# Side-chain swaps in a nanobody against the RoqA carrier domain

The surface covered by this nanobody was a largely helical face of the carrier domain of RoqA, a nonribosomal peptide synthase from Penicillium rubens, where arginines surrounded a small hydrophobic patch. Structures and outcomes alike were computed rather than measured, so every effect on binding is a prediction.

Target: KPTTEQERFVRASFATALSLNEEAIGMDDSFFALGGDSITAMRVLTLCRRRNMAISMQEFLSKNTVTLFCKHVILIQ

Starting nanobody: QVQLVESGGGLVQVGGSLRLSCVVSGSVFSLGFIGWYRQAPGKRREMVADITSGGDTFYAGSVKGRFTISRDNAKKTSYLQMNNVKPEDTGVYYCRLDALGDYWGQGTQVTVSS

Backbone model:
Amino acid sequence: KPTTEQERFVRASFATALSLNEEAIGMDDSFFALGGDSITAMRVLTLCRRRNMAISMQEFLSKNTVTLFCKHVILIQ
Amino acid sequence: QVQLVESGGGLVQVGGSLRLSCVVSGSVFSLGFIGWYRQAPGKRREMVADITSGGDTFYAGSVKGRFTISRDNAKKTSYLQMNNVKPEDTGVYYCRLDALGDYWGQGTQVTVSS
């Protein structure tokens, strides 16, 4: 389960992009194993920019869980 | 076709309260994040509050504890309750729906007077 506001937001973004309940998103579940693809991944990146979190699509492809996303995202001003 | 209409703006005294509403037409309301943003003259538009499709809420630090965002899925409406308003809360308030597309309302003016 998420322990930070950042993790809560990213999990919510995964859920929204995948049309799943937030509770169905485990912190270490792969976005792509949950049914994600490049289109829904772009949705996650776009949603996360609302909180100034940036990560490249290339980086997200390898850092594709909520936990890994949050460890590698860059906070921009 | 998705349209967002804000209402409830106006003049409010410092320390007072105001409730903004955003009514969304269309079937995508329950699928997305609803946000409230504001823009003061000469400033960039800034996020004030977000509410997820699941009801989780997030706030800008400047409004935390004073503003409350909510949503009523049956009425396809989001509310922003503004309490203890300050002069810096003056601006045009926009609602935003971020679902399968990105949709904005036209905005409603809030002016905080002493």
């Amino acid at each position: 389960k998420p322990t930070t506001e950042q993790e809560r937001f990213v999990r919510a973004s995964f859920a929204t992009a995948l049309s799943l309940n937030e509770e169905a998103i485990g912190m270490d579940d792969s976005f792509f194993a949950l049914g994600g693809d490049s289109i829904t991944a772009m949705r996650v990146l776009t949603l996360c920019r609302r909180r100034n979190m940036a990560i490249s699509m290339q980086e997200f492809l390898s850092k594709n869980t909520v936990t890994l996303f949050c460890k590698h995202v860059i906070l921009i001003q | 076709q998705v349209q967002l209409v804000e209402s409830g703006g106006g003049l409010v005294q410092v320390g007072g309260s105001l409730r903004l509403s955003c009514v969304v037409s269309g079937s995508v309301f329950s699928l997305g994040f609803i946000g409230w943003y504001r823009q003061a003259p000469g400033k960039r538009r800034e996020m004030v509050a977000d509410i997820t499709s699941g009801g989780d809420t997030f706030y800008a630090g400047s409004v935390k504890g004073r503003f409350t965002i909510s949503r009523d899925n049956a009425k396809k409406t989001s509310y922003l309750q503004m309490n203890n308003v300050k002069p810096e809360d003056t601006g045009v308030y926009y609602c935003r729906l971020d679902a399968l597309g990105d949709y904005w309302g036209q905005g409603t003016q809030v002016t905080v007077s002493s």

Numbering is sequential along each chain, not by an antibody scheme. Each mutant was compared with the working design, the best found up to that point, and all swaps were in the binder.

## T to I at position 52 and F to P at position 58

In CDR2, T52 rested on target A12 and hydrogen-bonded to E22, while F58 lay against target E5, R8 and F9. Scoring the pair suggested poorer binding, and it was set aside. No reliable pose emerged. Losing the hydroxyl, losing the ring or constraining the backbone with proline could each have contributed.

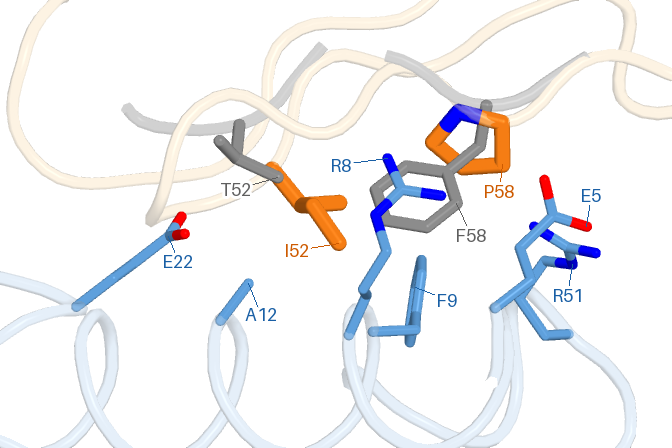
T to I at 52 and F to P at 58, overlaid on the earlier pose near target E5, R8, F9, A12 and E22, with old side chains gray, new ones orange and target residues blue. These views use one predicted model apiece and draw its polar contacts as dashes; the text goes by what most predictions agree on, which may be fewer bonds.

## F to D at position 58

This mutant changed only the ring that covered target E5, R8 and F9. Introduced into the binder, aspartate gave a compromised predicted affinity and was rejected. The model could not place it with confidence. A short carboxylate probably made a poor cover for F9 and may have been repelled by E5.

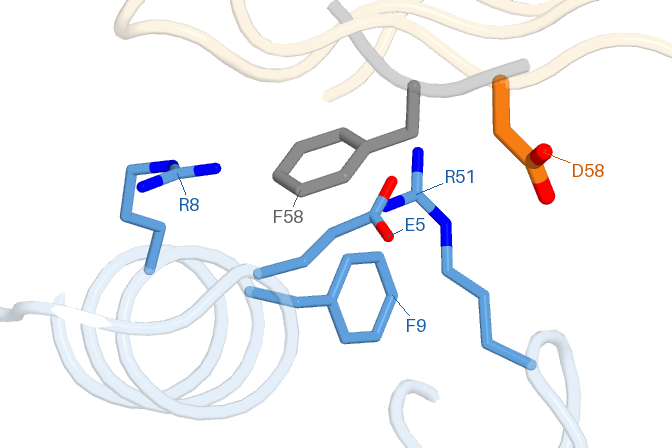
F to D at 58, with target E5, R8, F9 and R51.

## G to D at position 35 and T to N at position 52

G35 in CDR1 only grazed target R50, and T52 contacted target A12 and E22. The double swap reduced predicted affinity and was dropped. The pose became uncertain. Added bulk at either site may have crowded the interface, but the two effects could not be separated.

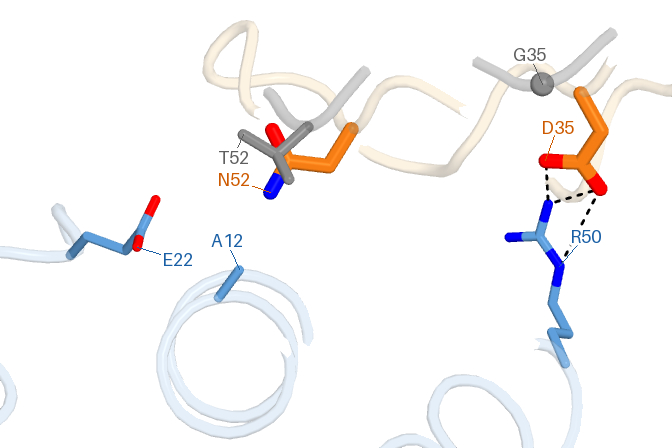
G to D at 35 and T to N at 52, with target A12, E22 and R50.

## F to R at position 33

F33 in CDR1 sat centrally, against target F9, A12, T16, L47 and R50. Scoring arginine here suggested weaker binding, so F33 stayed. No dependable pose was found, plausibly because a positive charge suited neither the hydrophobic patch nor the neighboring target R50.

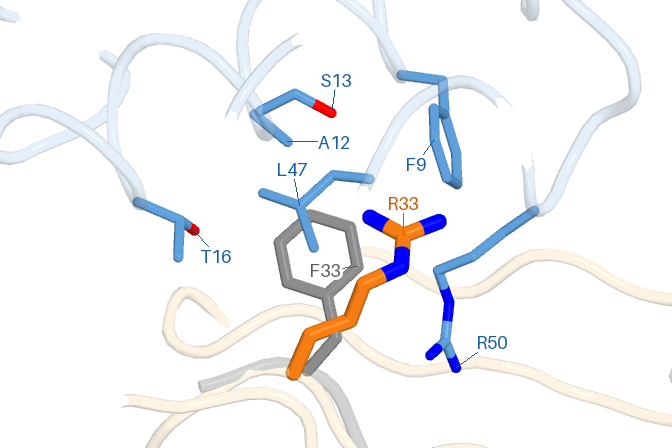
F to R at 33, overlaid on the earlier pose with target F9, A12, T16, L47 and R50.

## D to Y at position 50

The binder's D50, in CDR2, formed a salt bridge with the target's R50. With tyrosine introduced, modelled affinity fell, and the mutant was discarded. Its placement was unresolved. The swap probably exchanged a useful negative charge for a ring that was hard to accommodate.

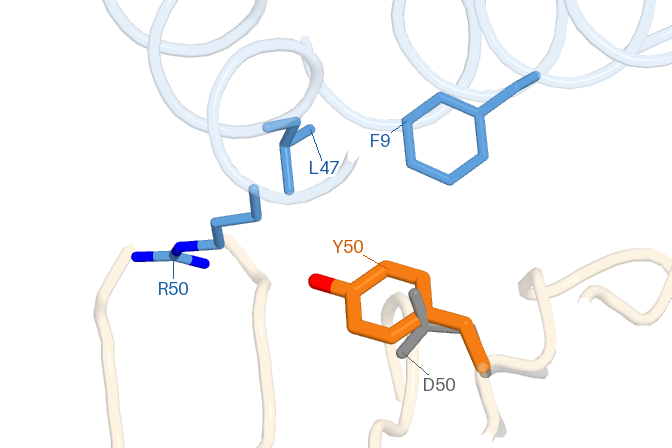
D to Y at 50, with target F9, L47 and R50.

## F to P at position 33

This swap again replaced the ring lying on the patch around target F9 and L47. It lowered predicted affinity and was not kept. The model gave no trustworthy pose. Proline, with its short reach and lack of a backbone NH, may have both uncovered the patch and distorted CDR1.

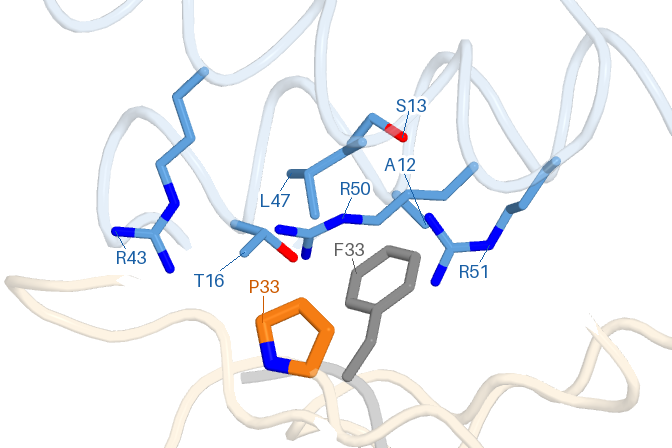
F to P at 33, with target A12, T16, L47 and R50.

## F to L at position 58 and D to E at position 98

F58 covered target E5, R8 and F9. In CDR3, D98 formed salt bridges with target R43 and R50, a backbone hydrogen bond with R43 and a packing contact with L47. Scoring the pair suggested essentially unchanged binding, and the working design stood.

The pose shifted, however. L58 packed only on target E5, E98 paired with target R50 and R51, and binder D50 gained a bridge to R51, while binder D56 lost its bridge to target R8. New charge pairs may have offset the lost contacts.

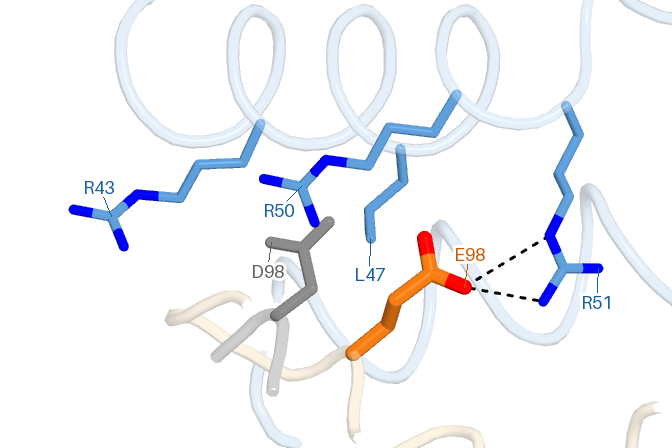
D to E at 98, with target R43, L47, R50 and R51.

## F to L at position 33

F33 still spanned target F9, A12, T16, L47 and R50. Introduced here, leucine gave an improved predicted affinity, and this mutant became the working design.

L33 packed only on target F9. Binder G54 gained a backbone hydrogen bond to target E22, while binder D50 lost its bridge to R50, and binder D56 and T57 lost their polar links to R8. Contacts alone did not explain the gain. Perhaps leucine kept the hydrophobic character and reach that arginine and proline could not combine, while fitting more easily than a ring.

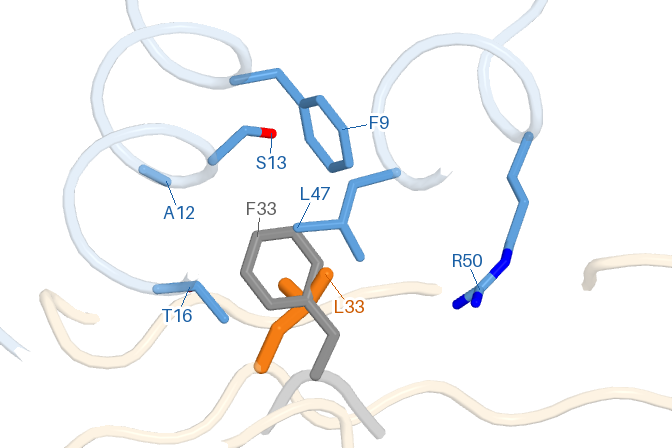
F to L at 33, with target F9, A12, T16, L47 and R50.

## T to S at position 52

T52 packed on target A12 and hydrogen-bonded to E22. The swap enhanced predicted affinity and was carried forward with L33. Serine kept the hydrogen bond but gave up the packing, and framework residue K64 gained a salt bridge to target E5. Removing a methyl group may have let CDR2 settle more comfortably.

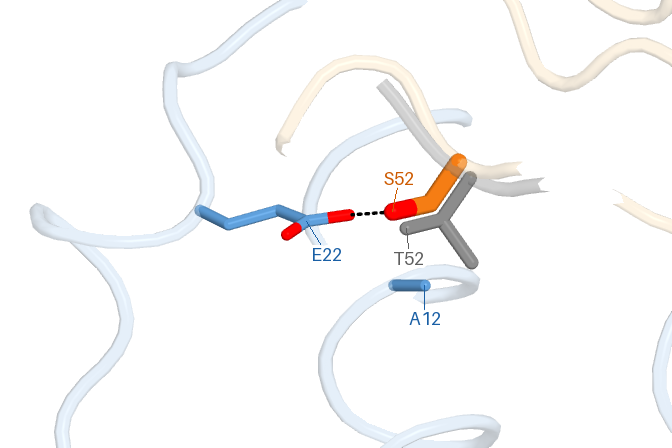
T to S at 52, with target A12 and E22.

## A to L at position 99

A99 in CDR3 only brushed target T16 and R43. Scoring leucine suggested much poorer binding, and alanine stayed. Yet L99 made a backbone hydrogen bond to target R43, and binder D98 and D102 gained salt bridges to R43 and R50, respectively. These contacts did not account for the loss, although a branched hydrophobe may have suited this polar edge badly.

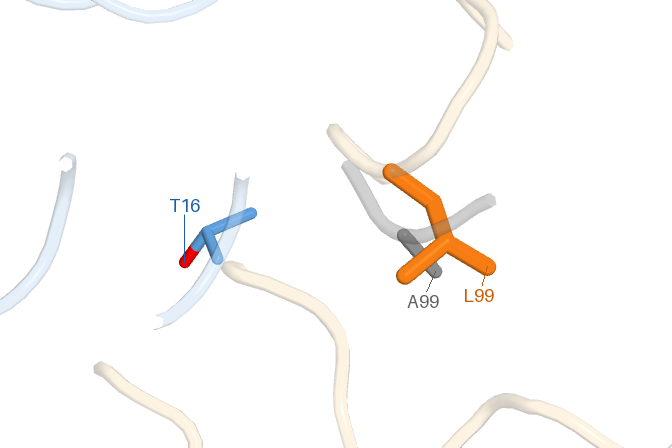
A to L at 99, with target T16.

## D to E at position 98 and L to K at position 100

D98 packed on target L47 and paired with R50, while L100 lay at the fringe, near target S19 and R43. Introduced together, the swaps left predicted affinity about the same and were not adopted.

E98 kept the salt bridge without the L47 contact, and K100 remained peripheral. Binder Y59 gained a backbone hydrogen bond to target R51, but packing on target F9 and R50 thinned. The changes apparently balanced.

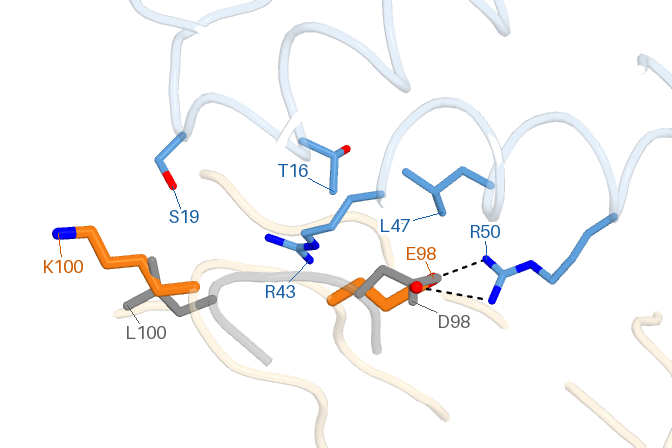
D to E at 98 and L to K at 100, with target S19, R43, L47 and R50.

## F to N at position 58

F58 now lay against target E5, R8, F9 and R51. The swap sharply reduced predicted affinity and was rejected. No credible pose remained. Since neutral asparagine fared poorly, as aspartate had, the missing hydrophobic surface was a likelier cause than charge alone.

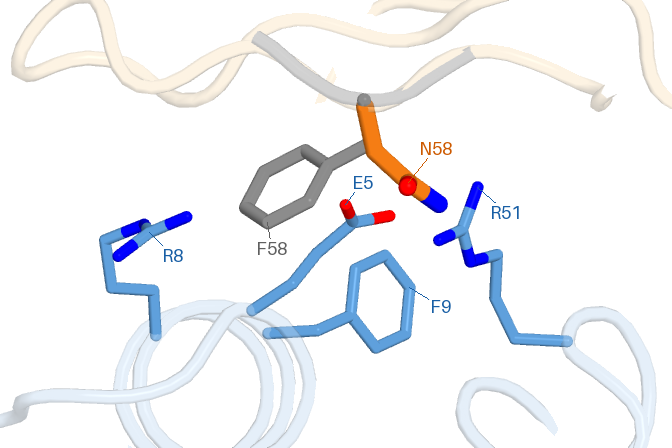
F to N at 58, overlaid on the earlier pose with target E5, R8, F9 and R51.

## D to Y at position 98

D98 contacted target L47 and bridged to R50. Scoring tyrosine suggested far weaker binding, so aspartate was retained. The model could not settle on a pose. Unlike glutamate, tyrosine removed the negative charge facing the target's arginines, and its bulk may have added to the cost.

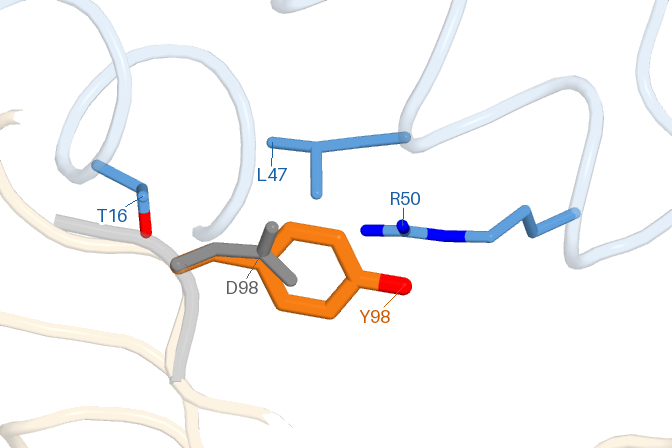
D to Y at 98, overlaid on the earlier pose with target T16, L47 and R50.

## A to E at position 99 and L to K at position 100

Both residues made only glancing contact, A99 with target T16 and R43, and L100 with target S19 and R43. Introduced together, the swaps improved predicted affinity and joined L33 and S52 in the working design.

E99 made a backbone hydrogen bond to target R43, K100 stayed peripheral, and binder D102 lost a salt bridge to R43. Leucine at 99 had made the same hydrogen bond, so that bond was an unlikely explanation. Polar side chains may have suited this edge better, but neither swap could be credited alone.

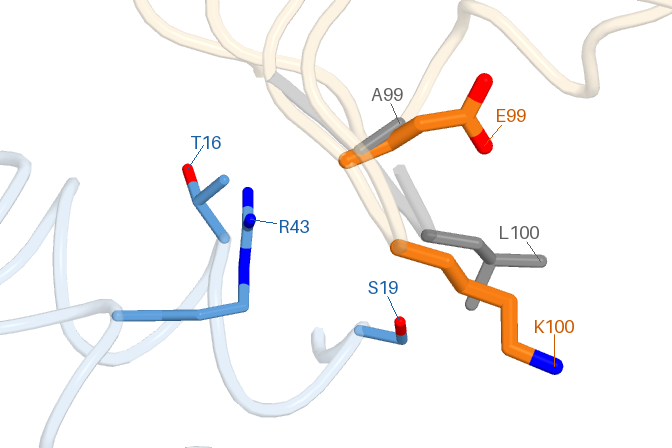
A to E at 99 and L to K at 100, with target T16, S19 and R43.

## S to L at position 53 and F to L at position 58

S53 in CDR2 made slight contact with target E22, and F58 packed on target E5, R8, F9 and R51. The double swap greatly reduced predicted affinity and was dropped.

L53 made a backbone hydrogen bond to target E22, and binder D98 and D102 gained salt bridges. However, L58 no longer packed on target R8, and binder M47 lost its packing on R51. Poorer packing or crowding at 53 may have outweighed the polar gains.

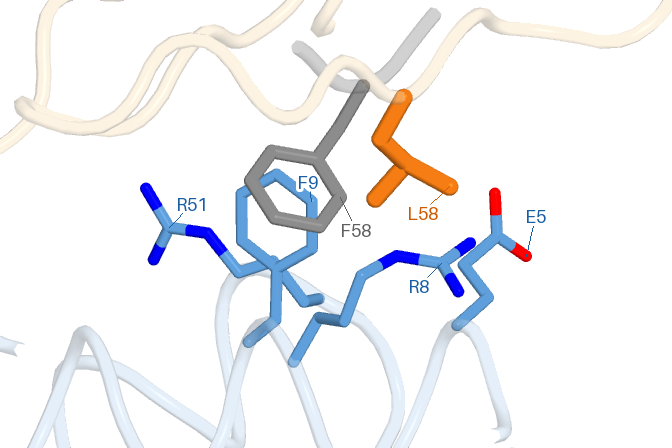
F to L at 58, with target E5, R8, F9 and R51.

## L to F at position 33

L33 packed on target F9, and this swap restored the starting residue. Scoring it suggested much poorer binding, so leucine stayed. The ring reached target A12 as well as F9, showing again that broader contact need not mean a better prediction. The contacts gave no clear cause, but the preference for leucine had now held in two backgrounds.

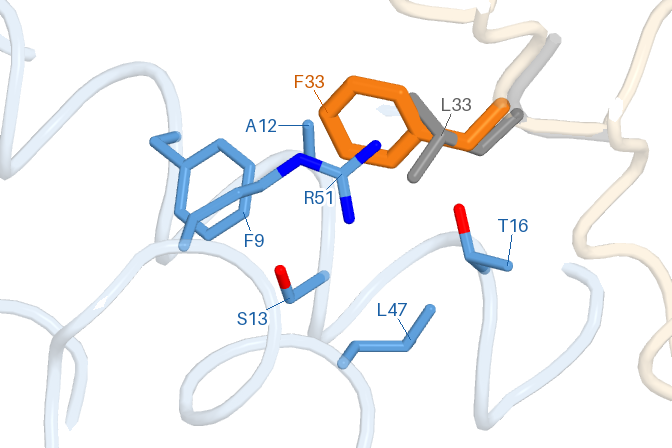
L to F at 33, with target F9, A12, T16 and L47.

## S to A at position 52 and S to G at position 53

S52 hydrogen-bonded to target E22, which S53 only skimmed. Introduced together, the swaps gave a higher predicted affinity and entered the working design.

A52 lost the hydrogen bond, and both new residues made little contact. Instead, binder G55 gained a backbone hydrogen bond to target E22, D56 regained its bridge to R8 and L33 reached T16, although F58 lost its packing on E5 and R51. The smaller pair probably let the loop present its backbone to E22.

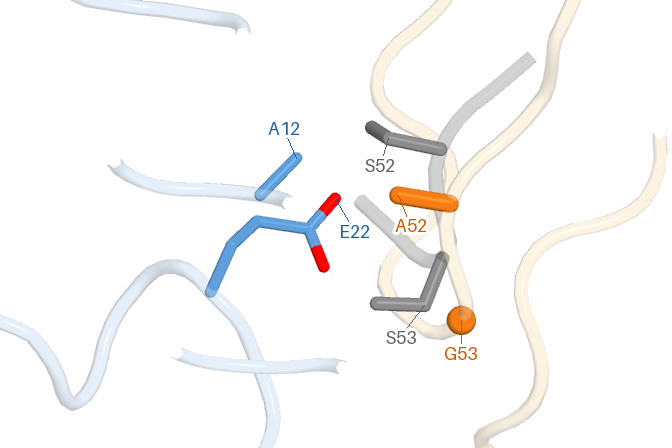
S to A at 52 and S to G at 53, with target A12 and E22.

## A to S at position 52 and D to E at position 98

A52 lay lightly against target A12 and E22, while D98 bridged to target R43 and R50 and packed on L47. The double swap lowered predicted affinity markedly and was rejected.

S52 recovered its hydrogen bond to target E22, and E98 kept the contacts of aspartate. Among other rearrangements, binder G55 lost its bond to E22 and L33 lost its packing on T16. Serine may have undone the loop's new fit, but a cost from glutamate could not be excluded.

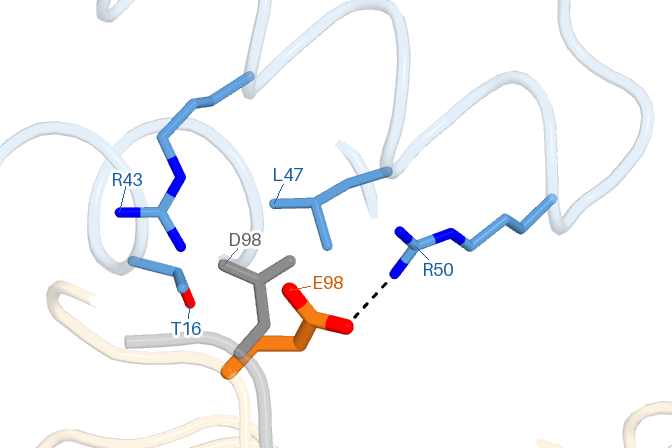
D to E at 98, with target R43, L47 and R50.

## F to L at position 58

F58 now packed on target R8, F9 and A12. Scoring leucine on its own suggested far poorer binding, and it was not kept. No convincing pose was obtained. This binding mode seemed to need the flat ring, since leucine had been tolerated only alongside E98 in a shifted pose.

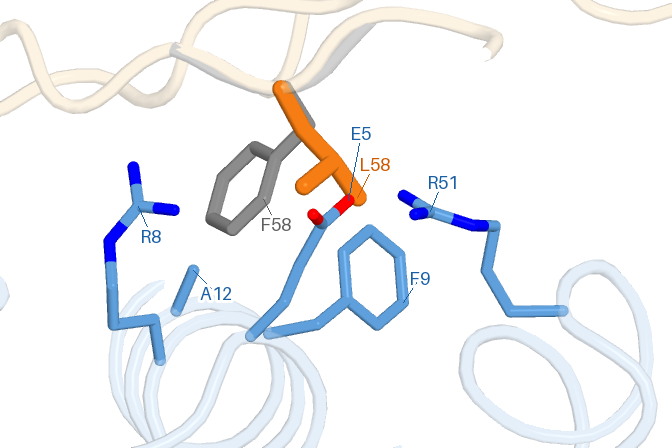
F to L at 58, overlaid on the earlier pose with target E5, R8, F9, A12 and R51.

## The resulting design

The best design carried F to L at position 33, T to A at 52, S to G at 53, A to E at 99 and L to K at 100. Its predicted binding was far better than that of the starting nanobody, and its interface was modelled with confidence.

Final nanobody: QVQLVESGGGLVQVGGSLRLSCVVSGSVFSLGLIGWYRQAPGKRREMVADIAGGGDTFYAGSVKGRFTISRDNAKKTSYLQMNNVKPEDTGVYYCRLDEKGDYWGQGTQVTVSS

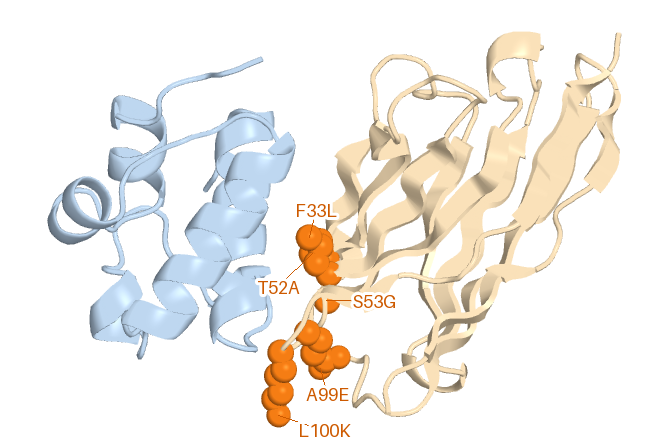
The whole final complex, with the target pale blue, the binder pale orange and side chains that differ from the start as orange spheres.

## What this target wants from a binder

The predictions favored two different hydrophobes on the patch around target F9: leucine at binder position 33, which also reached T16, and phenylalanine at 58, which also covered R8 and A12. Small residues at 52 and 53 were favored as a pair, with the backbone of binder G54, G55 and D56 engaging target E22.

Acidic side chains met the surrounding arginines. Binder D50 paired with target R51, D56 with R8 and R11, D98 with R43 and R50, and D102 with R50, while binder K64 paired with target E5. Of these, only 50 and 98 were varied, and both favored keeping a carboxylate. At the edge, E99 and K100 were favored together.

The predictions argued against arginine, proline or phenylalanine at 33, removal of the ring at 58, tyrosine at 50 or 98, and leucine at 99. Larger residues at 52 and 53 also fared poorly, though only in combination with other swaps. Extra contacts were an unreliable guide, as several mutants gained salt bridges or hydrogen bonds while their predicted affinity fell.